Mutating a minibinder against an antibiotic biosynthesis monooxygenase

The target is antibiotic biosynthesis monooxygenase from an Acetobacteraceae bacterium.

Target sequence: MKQLKSRESLSMSETKIFITATITVEPKMFASLEPVLRDCADLSQKEAACLRYEVGADVQKVGRFVLSEIWENEAGFKAHLATAHFKKLGETLKKLSGVLDVIQTTPFSTMP

Starting binder sequence: MSKESLKERIKRFLSSKADDNSRVEVTPDDDGRIRVRLEEDDGDGKSSLEVSVPFSEKNYKLVLFILDFLLSS

Structure prediction before any mutation:
């Protein structure tokens, strides 16, 4: 029984958190945000619970960034929010009057 | 009148977390999302952050956690 973790009842250790987010600042603020966001991404990728942390700059809209994140579980995501690099990103967004859109997704099933 | 909308619950939570130097405005967005505008006076000027998040009974706790950390600057 202990080898069968595939039982229907999902535990919090097997509930991944999938986040897609966008951050938008005025185009003139791009240079102020980009290095902070890059540093946040670099440090986030080193967190034990981080399964994915990728950031891209929108090629058609200067000042918009898209984030794709996967966290191992809820506890890992909460730990991320408590880090210094996340706090610095939040402080920077406030100073730059940023807009943050967060989407939590459920990945497509393995069914074809 | 003990029933409270989800929007009112989030406003009460955010008001308990906001400093005297900050304002929190919550407005509906679409498809069960909310838009939270955080305004702060940081001395010489105003700063603001808008956050649009899904908000439902099923993800209520995660959303409040995100907002709590964004308010604690």
């Amino acid at each position: 029984m202990k080898q069968l973790k595939s039982r229907e009842s999902l535990s919090m250790s097997e509930t991944k958190i999938f986040i897609t987010a966008t951050i938008t600042v005025e185009p003139k603020m791009f240079a102020s945000l980009e290095p902070v966001l890059r540093d946040c991404a670099d440090l986030s990728q080193k967190e034990a619970a981080c399964l994915r942390y990728e950031v891209g700059a929108d090629v058609q809209k200067v000042g918009r960034f898209v984030l794709s994140e996967i966290w191992e579980n809820e506890a890992g995501f909460k730990a991320h929010l408590a880090t210094a690099h996340f706090k610095k990103l939040g402080e920077t967004l406030k100073k730059l009057s940023g807009v943050l859109d967060v989407i939590q997704t459920t990945p497509f099933s393995t069914m074809p | 009148m003990s029933k409270e909308s989800l929007k009112e619950r989030i406003k009460r939570f955010l008001s308990s977390k906001a400093d005297d130097n900050s304002r929190v405005e919550v407005t509906p967005d679409d498809d069960g999302r909310i838009r939270v505008r955080l305004e702060e006076d940081d001395g010489d000027g105003k700063s603001s952050l808008e956050v649009s998040v899904p908000f439902s009974e099923k993800n209520y706790k995660l959303v409040l956690f995100i907002l709590d950390f964004l308010l604690s600057s």

The structures and binding outcomes described here are all computed, not measured.

1. The first mutation is S72F, in a binder loop after helix 2, where the serine makes no lasting contact with the target. This variant outperforms the starting design in silico and becomes the incumbent. F72 only grazes target K94, but the backbone of binder L71 gains a hydrogen bond to that lysine. The benefit may be indirect, with the ring helping to position the end of the helix.

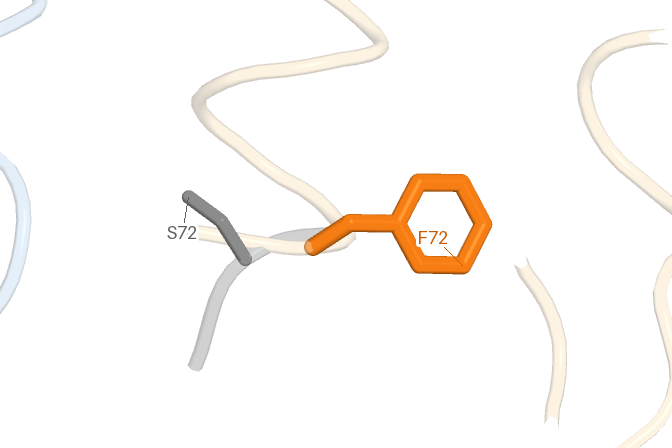
Close-up of S72F, with no target residue near enough to draw; throughout the close-ups, the old side chain is gray, the new one orange and target residues blue. In every panel, a dashed line is a polar contact in that particular model; only those that persist from model to model count as bonds in the text.

2. L70F changes a helix 2 leucine that rests against target F86 and L100. The result is expected to be a weaker binder than the incumbent, so leucine stays. Phenylalanine keeps those partners and also reaches target G90 and L93. More contact need not mean a better fit, and a rigid ring may be too bulky for this hydrophobic patch.

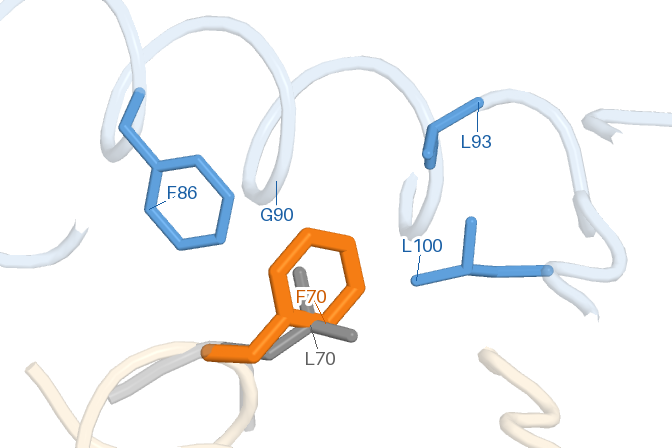
L70F with target F86, G90, L93 and L100.

3. N59G removes the side chain of a binder loop asparagine that just brushes target Q104. The prediction is essentially unchanged, and the incumbent stands. Glycine loses the contact, which suggests that it contributes little.

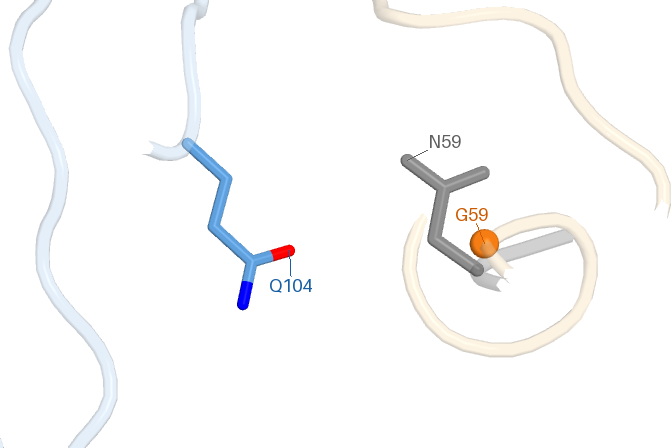
N59G beside target Q104.

4. In helix 2, L62I replaces a leucine lying against target F77. The variant performs on a par with the incumbent in silico and is not kept. Isoleucine holds on to F77 and adds target I17, while binder K61 forms a salt bridge with target E74. These additions apparently bring no net benefit.

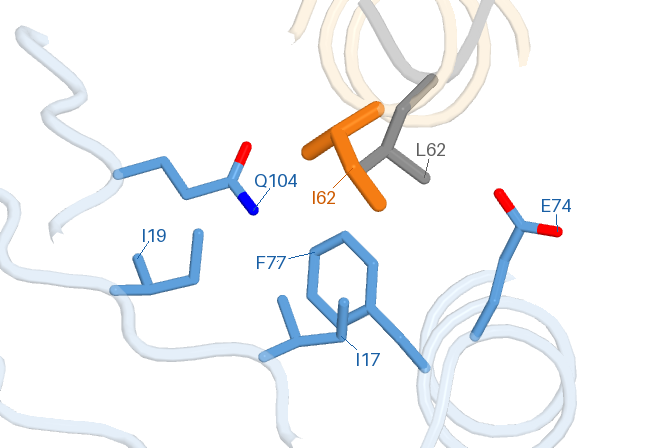
L62I with target I17, I19, E74, F77 and Q104.

5. V51M lengthens a side chain on binder strand 3, where valine sits against target L100. Predicted binding stays about level, so valine remains. Methionine contacts the same leucine, and a salt bridge appears between binder R35 and target D101. A flexible hydrophobic chain can probably adapt to this space without improving on valine.

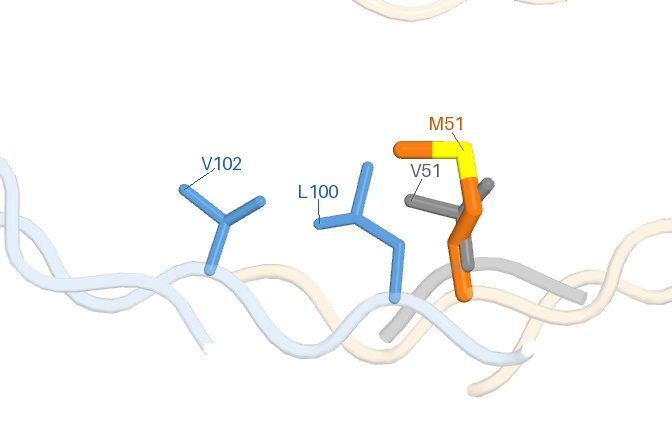
V51M next to target L100 and V102.

6. F72L returns to the binder loop, where phenylalanine lightly touches target K94. This variant underperforms the incumbent in silico and is dropped. Leucine makes no persistent target contact. Since phenylalanine is preferred to both serine and leucine, its size or flat shape may matter beyond hydrophobicity, though such a faint contact explains little.

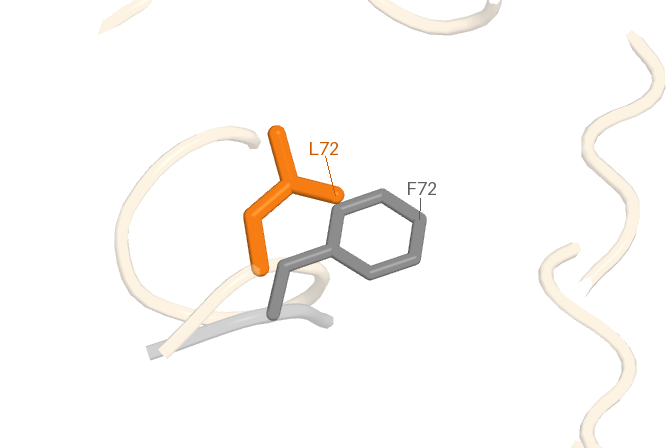
F72L, with no target residue close enough to be shown.

7. F69N puts a small polar residue in place of a helix 2 phenylalanine that contacts target L81 and A82. The variant is expected to be a much stronger binder, and it takes over as the incumbent. N69 touches target L81 and F86, while binder L62 gains contact with target K78 and binder S73 with target K87. The gain comes even though binder D29 now lies near the similarly charged target D101. One plausible reading is that the ring was propping the surfaces apart, and removing it lets helix 2 settle against the target's helical face.

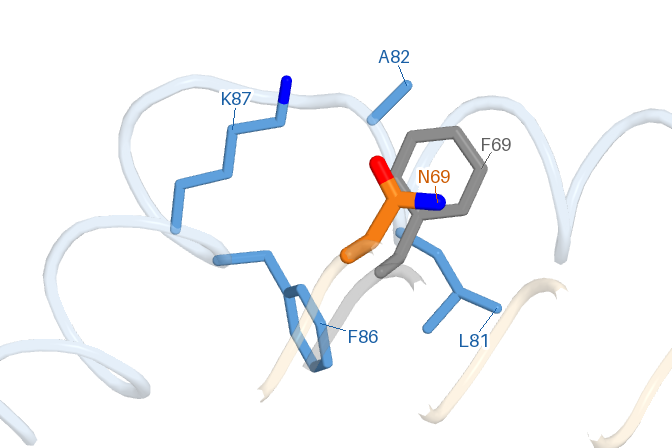
F69N among target L81, A82, F86 and K87.

8. Next is S48P on strand 3, where the serine's backbone hydrogen-bonds to the backbones of target S97 and G98. In silico, the variant underperforms by a wide margin and is discarded. Proline keeps only a glancing contact with S97, and target K94 loses both its contact with binder L38 and its salt bridge with binder E40. Proline has no backbone NH to donate and fits poorly in a regular strand, so it probably disrupts the pairing between the chains.

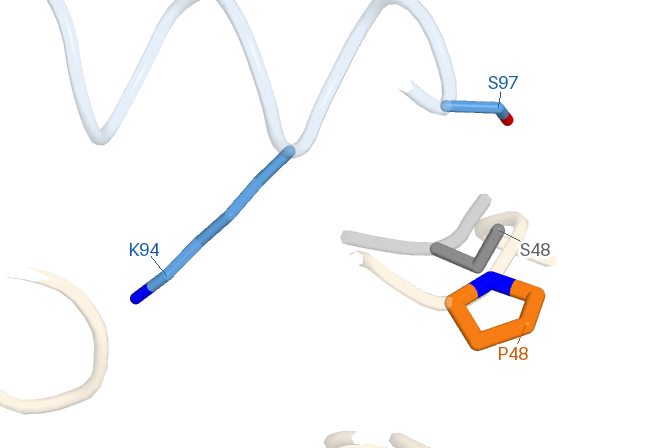
S48P with target K94 and S97.

9. V51W places tryptophan at the strand 3 position where valine meets target L100. A far weaker binder is predicted, and the incumbent is retained. The variant cannot be placed on the target with confidence, so there are no reliable new contacts to interpret. Given that methionine is tolerated, the likely problem is a broad, rigid ring with too little room beside the paired strands.

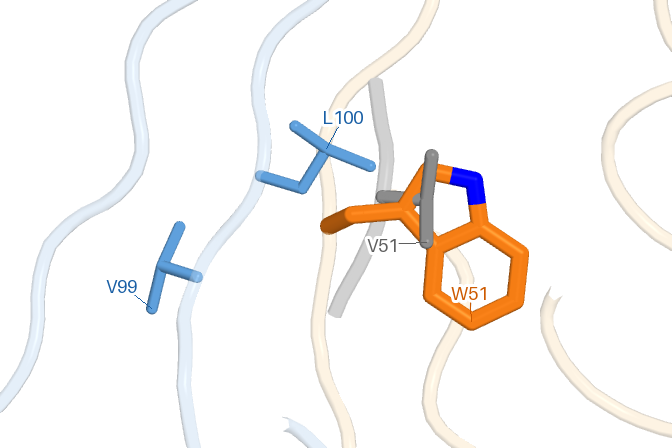
V51W near target V99 and L100.

10. L71I alters a helix 2 leucine whose backbone hydrogen-bonds to target K94. The incumbent outperforms this variant in silico, so leucine stays. Isoleucine preserves the bond, and the like-charge approach of binder D29 to target D101 even disappears, so the contacts do not explain the loss. Branching close to the backbone may make isoleucine less suited to this part of the helix.

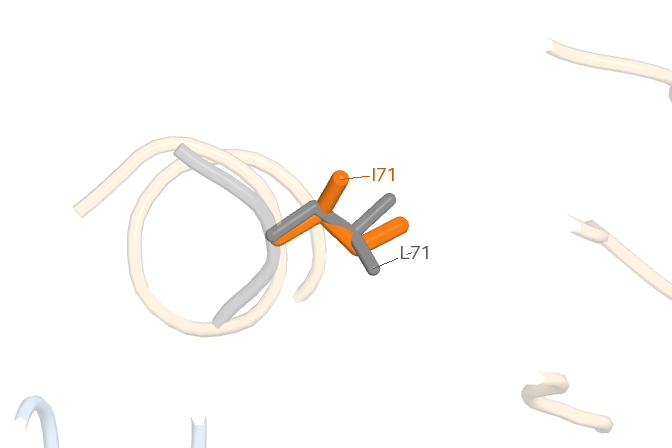
L71I, with no target residue within drawing range.

11. S48Y swaps tyrosine for the strand 3 serine that pairs through its backbone with target S97 and G98. This one is expected to be a stronger binder and becomes the new incumbent. Y48 keeps the backbone hydrogen bonds and also lies against S97. Its neighbor, binder S47, now hydrogen-bonds to the backbone of target K94 and contacts target K95. Binder D29 no longer sits close to target D101, although binder L38 and L49 lose their contacts with target K94 and G98, respectively. Unlike proline, tyrosine suits a strand, and it probably helps by supporting the pairing while covering more of the target's loop.

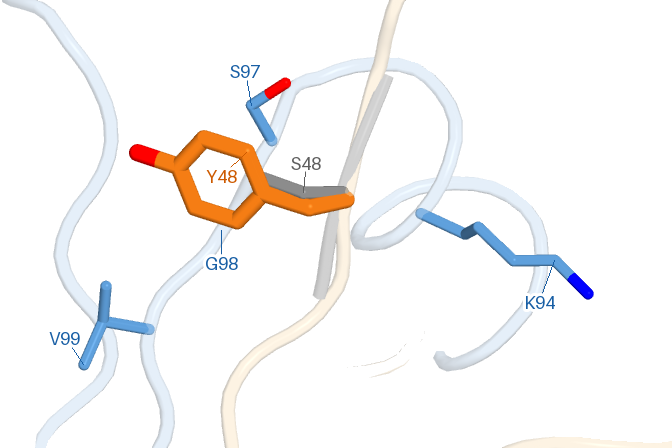
S48Y alongside target K94, S97, G98 and V99.

12. On binder strand 2, R33M replaces an arginine that hydrogen-bonds to the backbone of target V102. The variant underperforms in silico and is set aside. Methionine has no stable target contact, and binder S47 loses target K95 while binder L38 regains target K94. Methionine offers length but no side-chain hydrogen-bond donor, so the missing polar link is the likely cause.

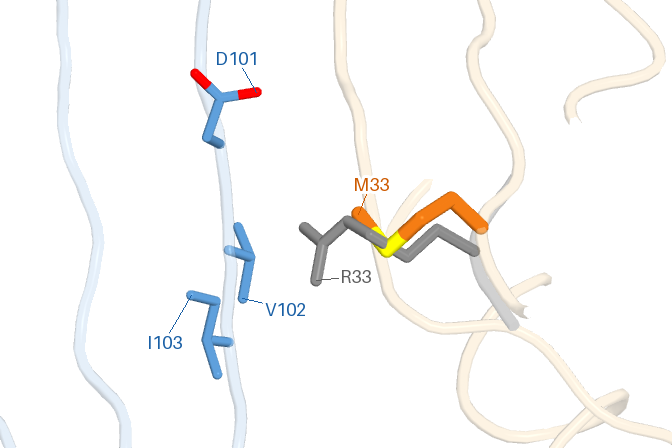
R33M with target D101, V102 and I103.

13. L70I substitutes an isomer for the helix 2 leucine that contacts target F86 and L100. The computed outcome is much the same, leaving the incumbent in place. Isoleucine keeps both partners, although binder L62 slips off target F77. Set beside the phenylalanine result, this suggests that the patch suits an aliphatic side chain of about leucine's size.

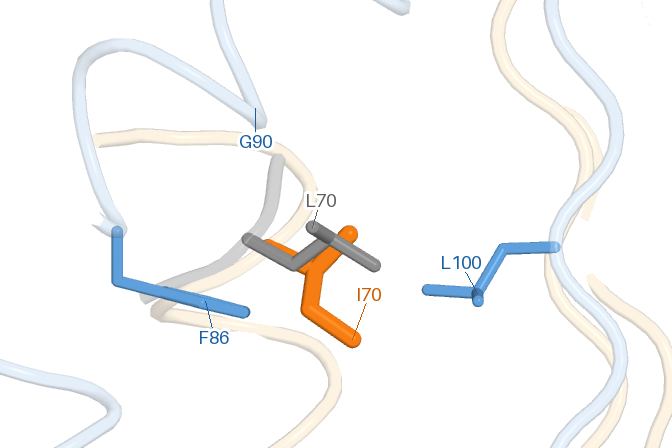
L70I with target F86, G90 and L100.

14. E50W targets the middle of strand 3, where the glutamate's backbone pairs with target G98 and L100. The variant is expected to be a weaker binder, so glutamate is kept. Tryptophan maintains the pairing and adds contact with target V99, while binder L38 and L49 regain target K94 and G98. However, the incumbent's salt bridge from binder R35 to target D101 is lost, as are the contacts of binder S47 with target K95 and binder Y48 with target S97. The large ring may displace nearby side chains, and removing glutamate may also take away a charge that helps position R35.

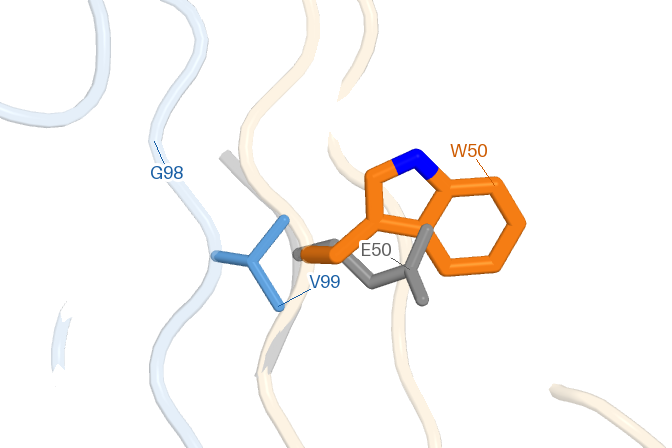
E50W beside target G98 and V99.

15. S47T adds a methyl group to the strand 3 serine that hydrogen-bonds to the backbone of target K94 and touches target K95. In silico it makes no real difference, and serine stays. Threonine reproduces both interactions, presumably because it retains the hydroxyl.

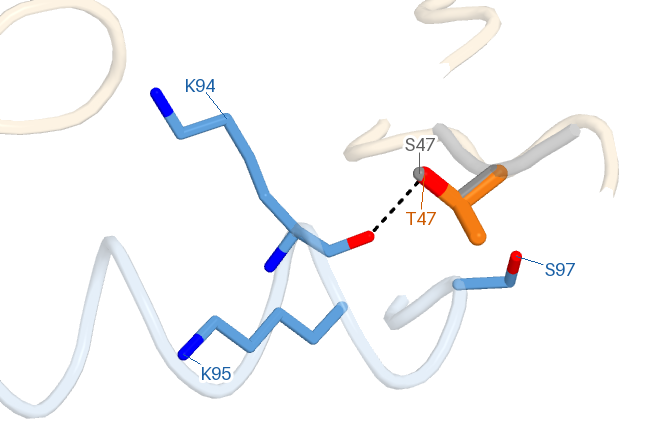
S47T with target K94, K95 and S97.

16. L62A trims the helix 2 leucine that now contacts target F77 and K78. Binding is predicted to be about the same, and the mutation is not carried forward. Alanine makes no consistent target contact, and binder I66 also loses F77. Despite their hydrophobic character, the contacts with F77 seem dispensable.

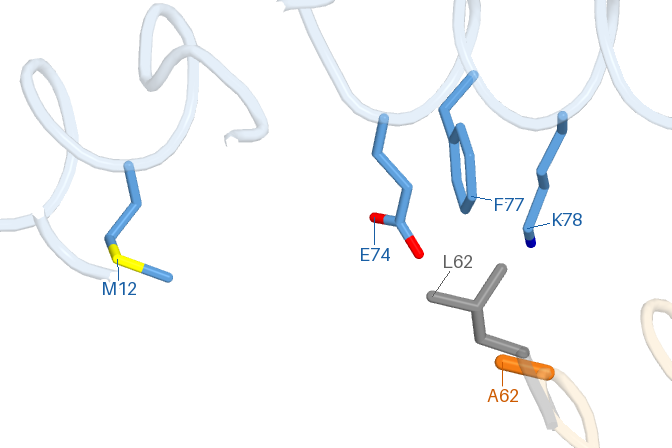
L62A with target M12, E74, F77 and K78.

17. With E40T, strand 2 gives up a glutamate that forms a salt bridge with target K94. The variant roughly matches the incumbent in silico and does not replace it. Threonine has no regular target partner, binder L49 regains target G98, and binder S47 loses target K95. The salt bridge may be worth little because water competes for both charges, as is common on protein surfaces.

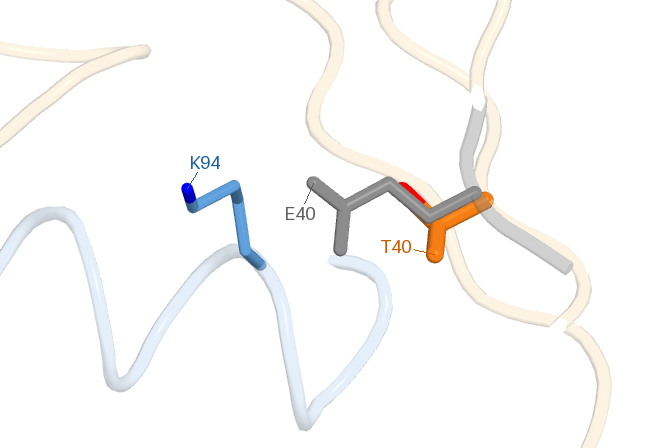
E40T near target K94.

18. L62V puts valine in place of the helix 2 leucine against target F77 and K78. The prediction hardly moves, so the incumbent stands. Valine only skims target E74 and K78, and binder L38 picks up target K94. With leucine, isoleucine, alanine and valine all performing alike, position 62 appears to have little influence.

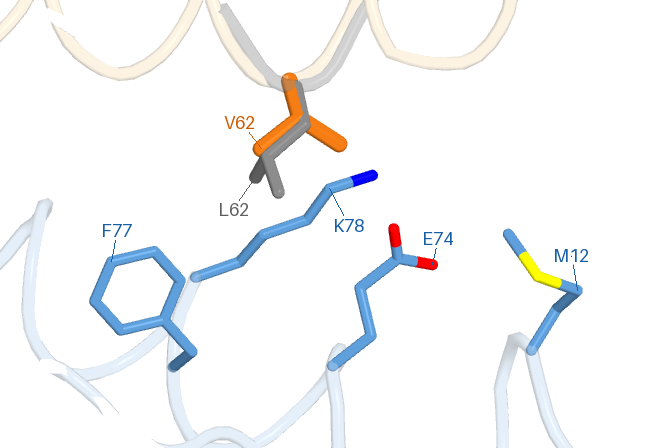
L62V with target M12, E74, F77 and K78.

19. L70K introduces a charge where the helix 2 leucine meets target F86 and L100. This variant is expected to be a far weaker binder and is rejected. Lysine still contacts both residues and reaches target G90, while binder D29 again approaches target D101 and binder S47 loses target K95. The likely cost is stripping water from a charged group in a hydrophobic patch that offers no compensating charge.

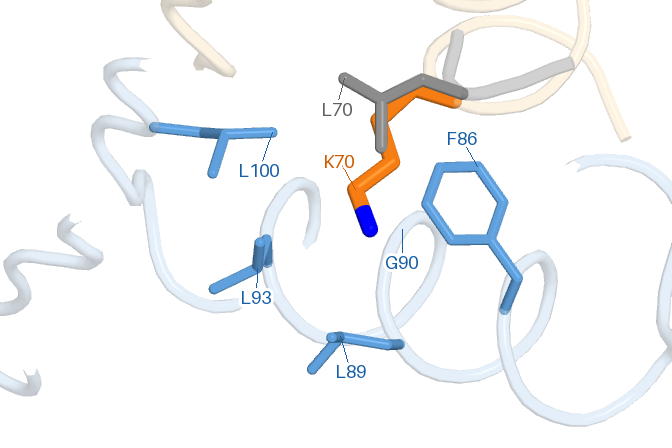
L70K among target F86, L89, G90, L93 and L100.

The best design overall is variant 11, which carries S48Y+F69N+S72F. It far outperforms the starting design in silico, and its interface is predicted with confidence.

Final binder sequence: MSKESLKERIKRFLSSKADDNSRVEVTPDDDGRIRVRLEEDDGDGKSYLEVSVPFSEKNYKLVLFILDNLLFS

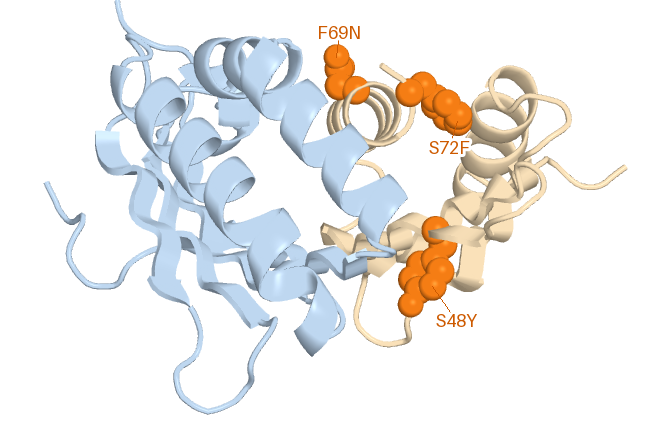
The whole final complex, with the target in pale blue, the binder in pale orange and the side chains that differ from the start as orange spheres.

For this target, the predictions favor a binder strand that pairs with target S97 through V102, using the backbones of binder positions 48, 50 and 52. Tyrosine is the preferred residue tested at 48, and glutamate does better than tryptophan at 50. Position 51 suits a modest or flexible hydrophobic side chain, such as valine or methionine, against target L100. Beside the pairing, the models favor binder R33 donating a hydrogen bond to the backbone of target V102, and accept serine or threonine at 47.

Against the target's helical face, the predictions favor leucine or isoleucine at binder position 70, facing target F86 and L100, and strongly prefer asparagine to phenylalanine at 69. Leucine at 71 and phenylalanine at 72 are the preferred residues tested, although their side chains make little direct contact. Binder positions 40, 59 and 62 tolerate the changes tried. Binder L49, V53, F65 and I66 line the modelled interface, but their preferences are untested.

The choices most strongly disfavored in silico are proline at 48, tryptophan at 51, phenylalanine at 69 and lysine at 70. Added bulk at 50 or 70 is also unfavorable in the variants tried, even though it touches more of the target.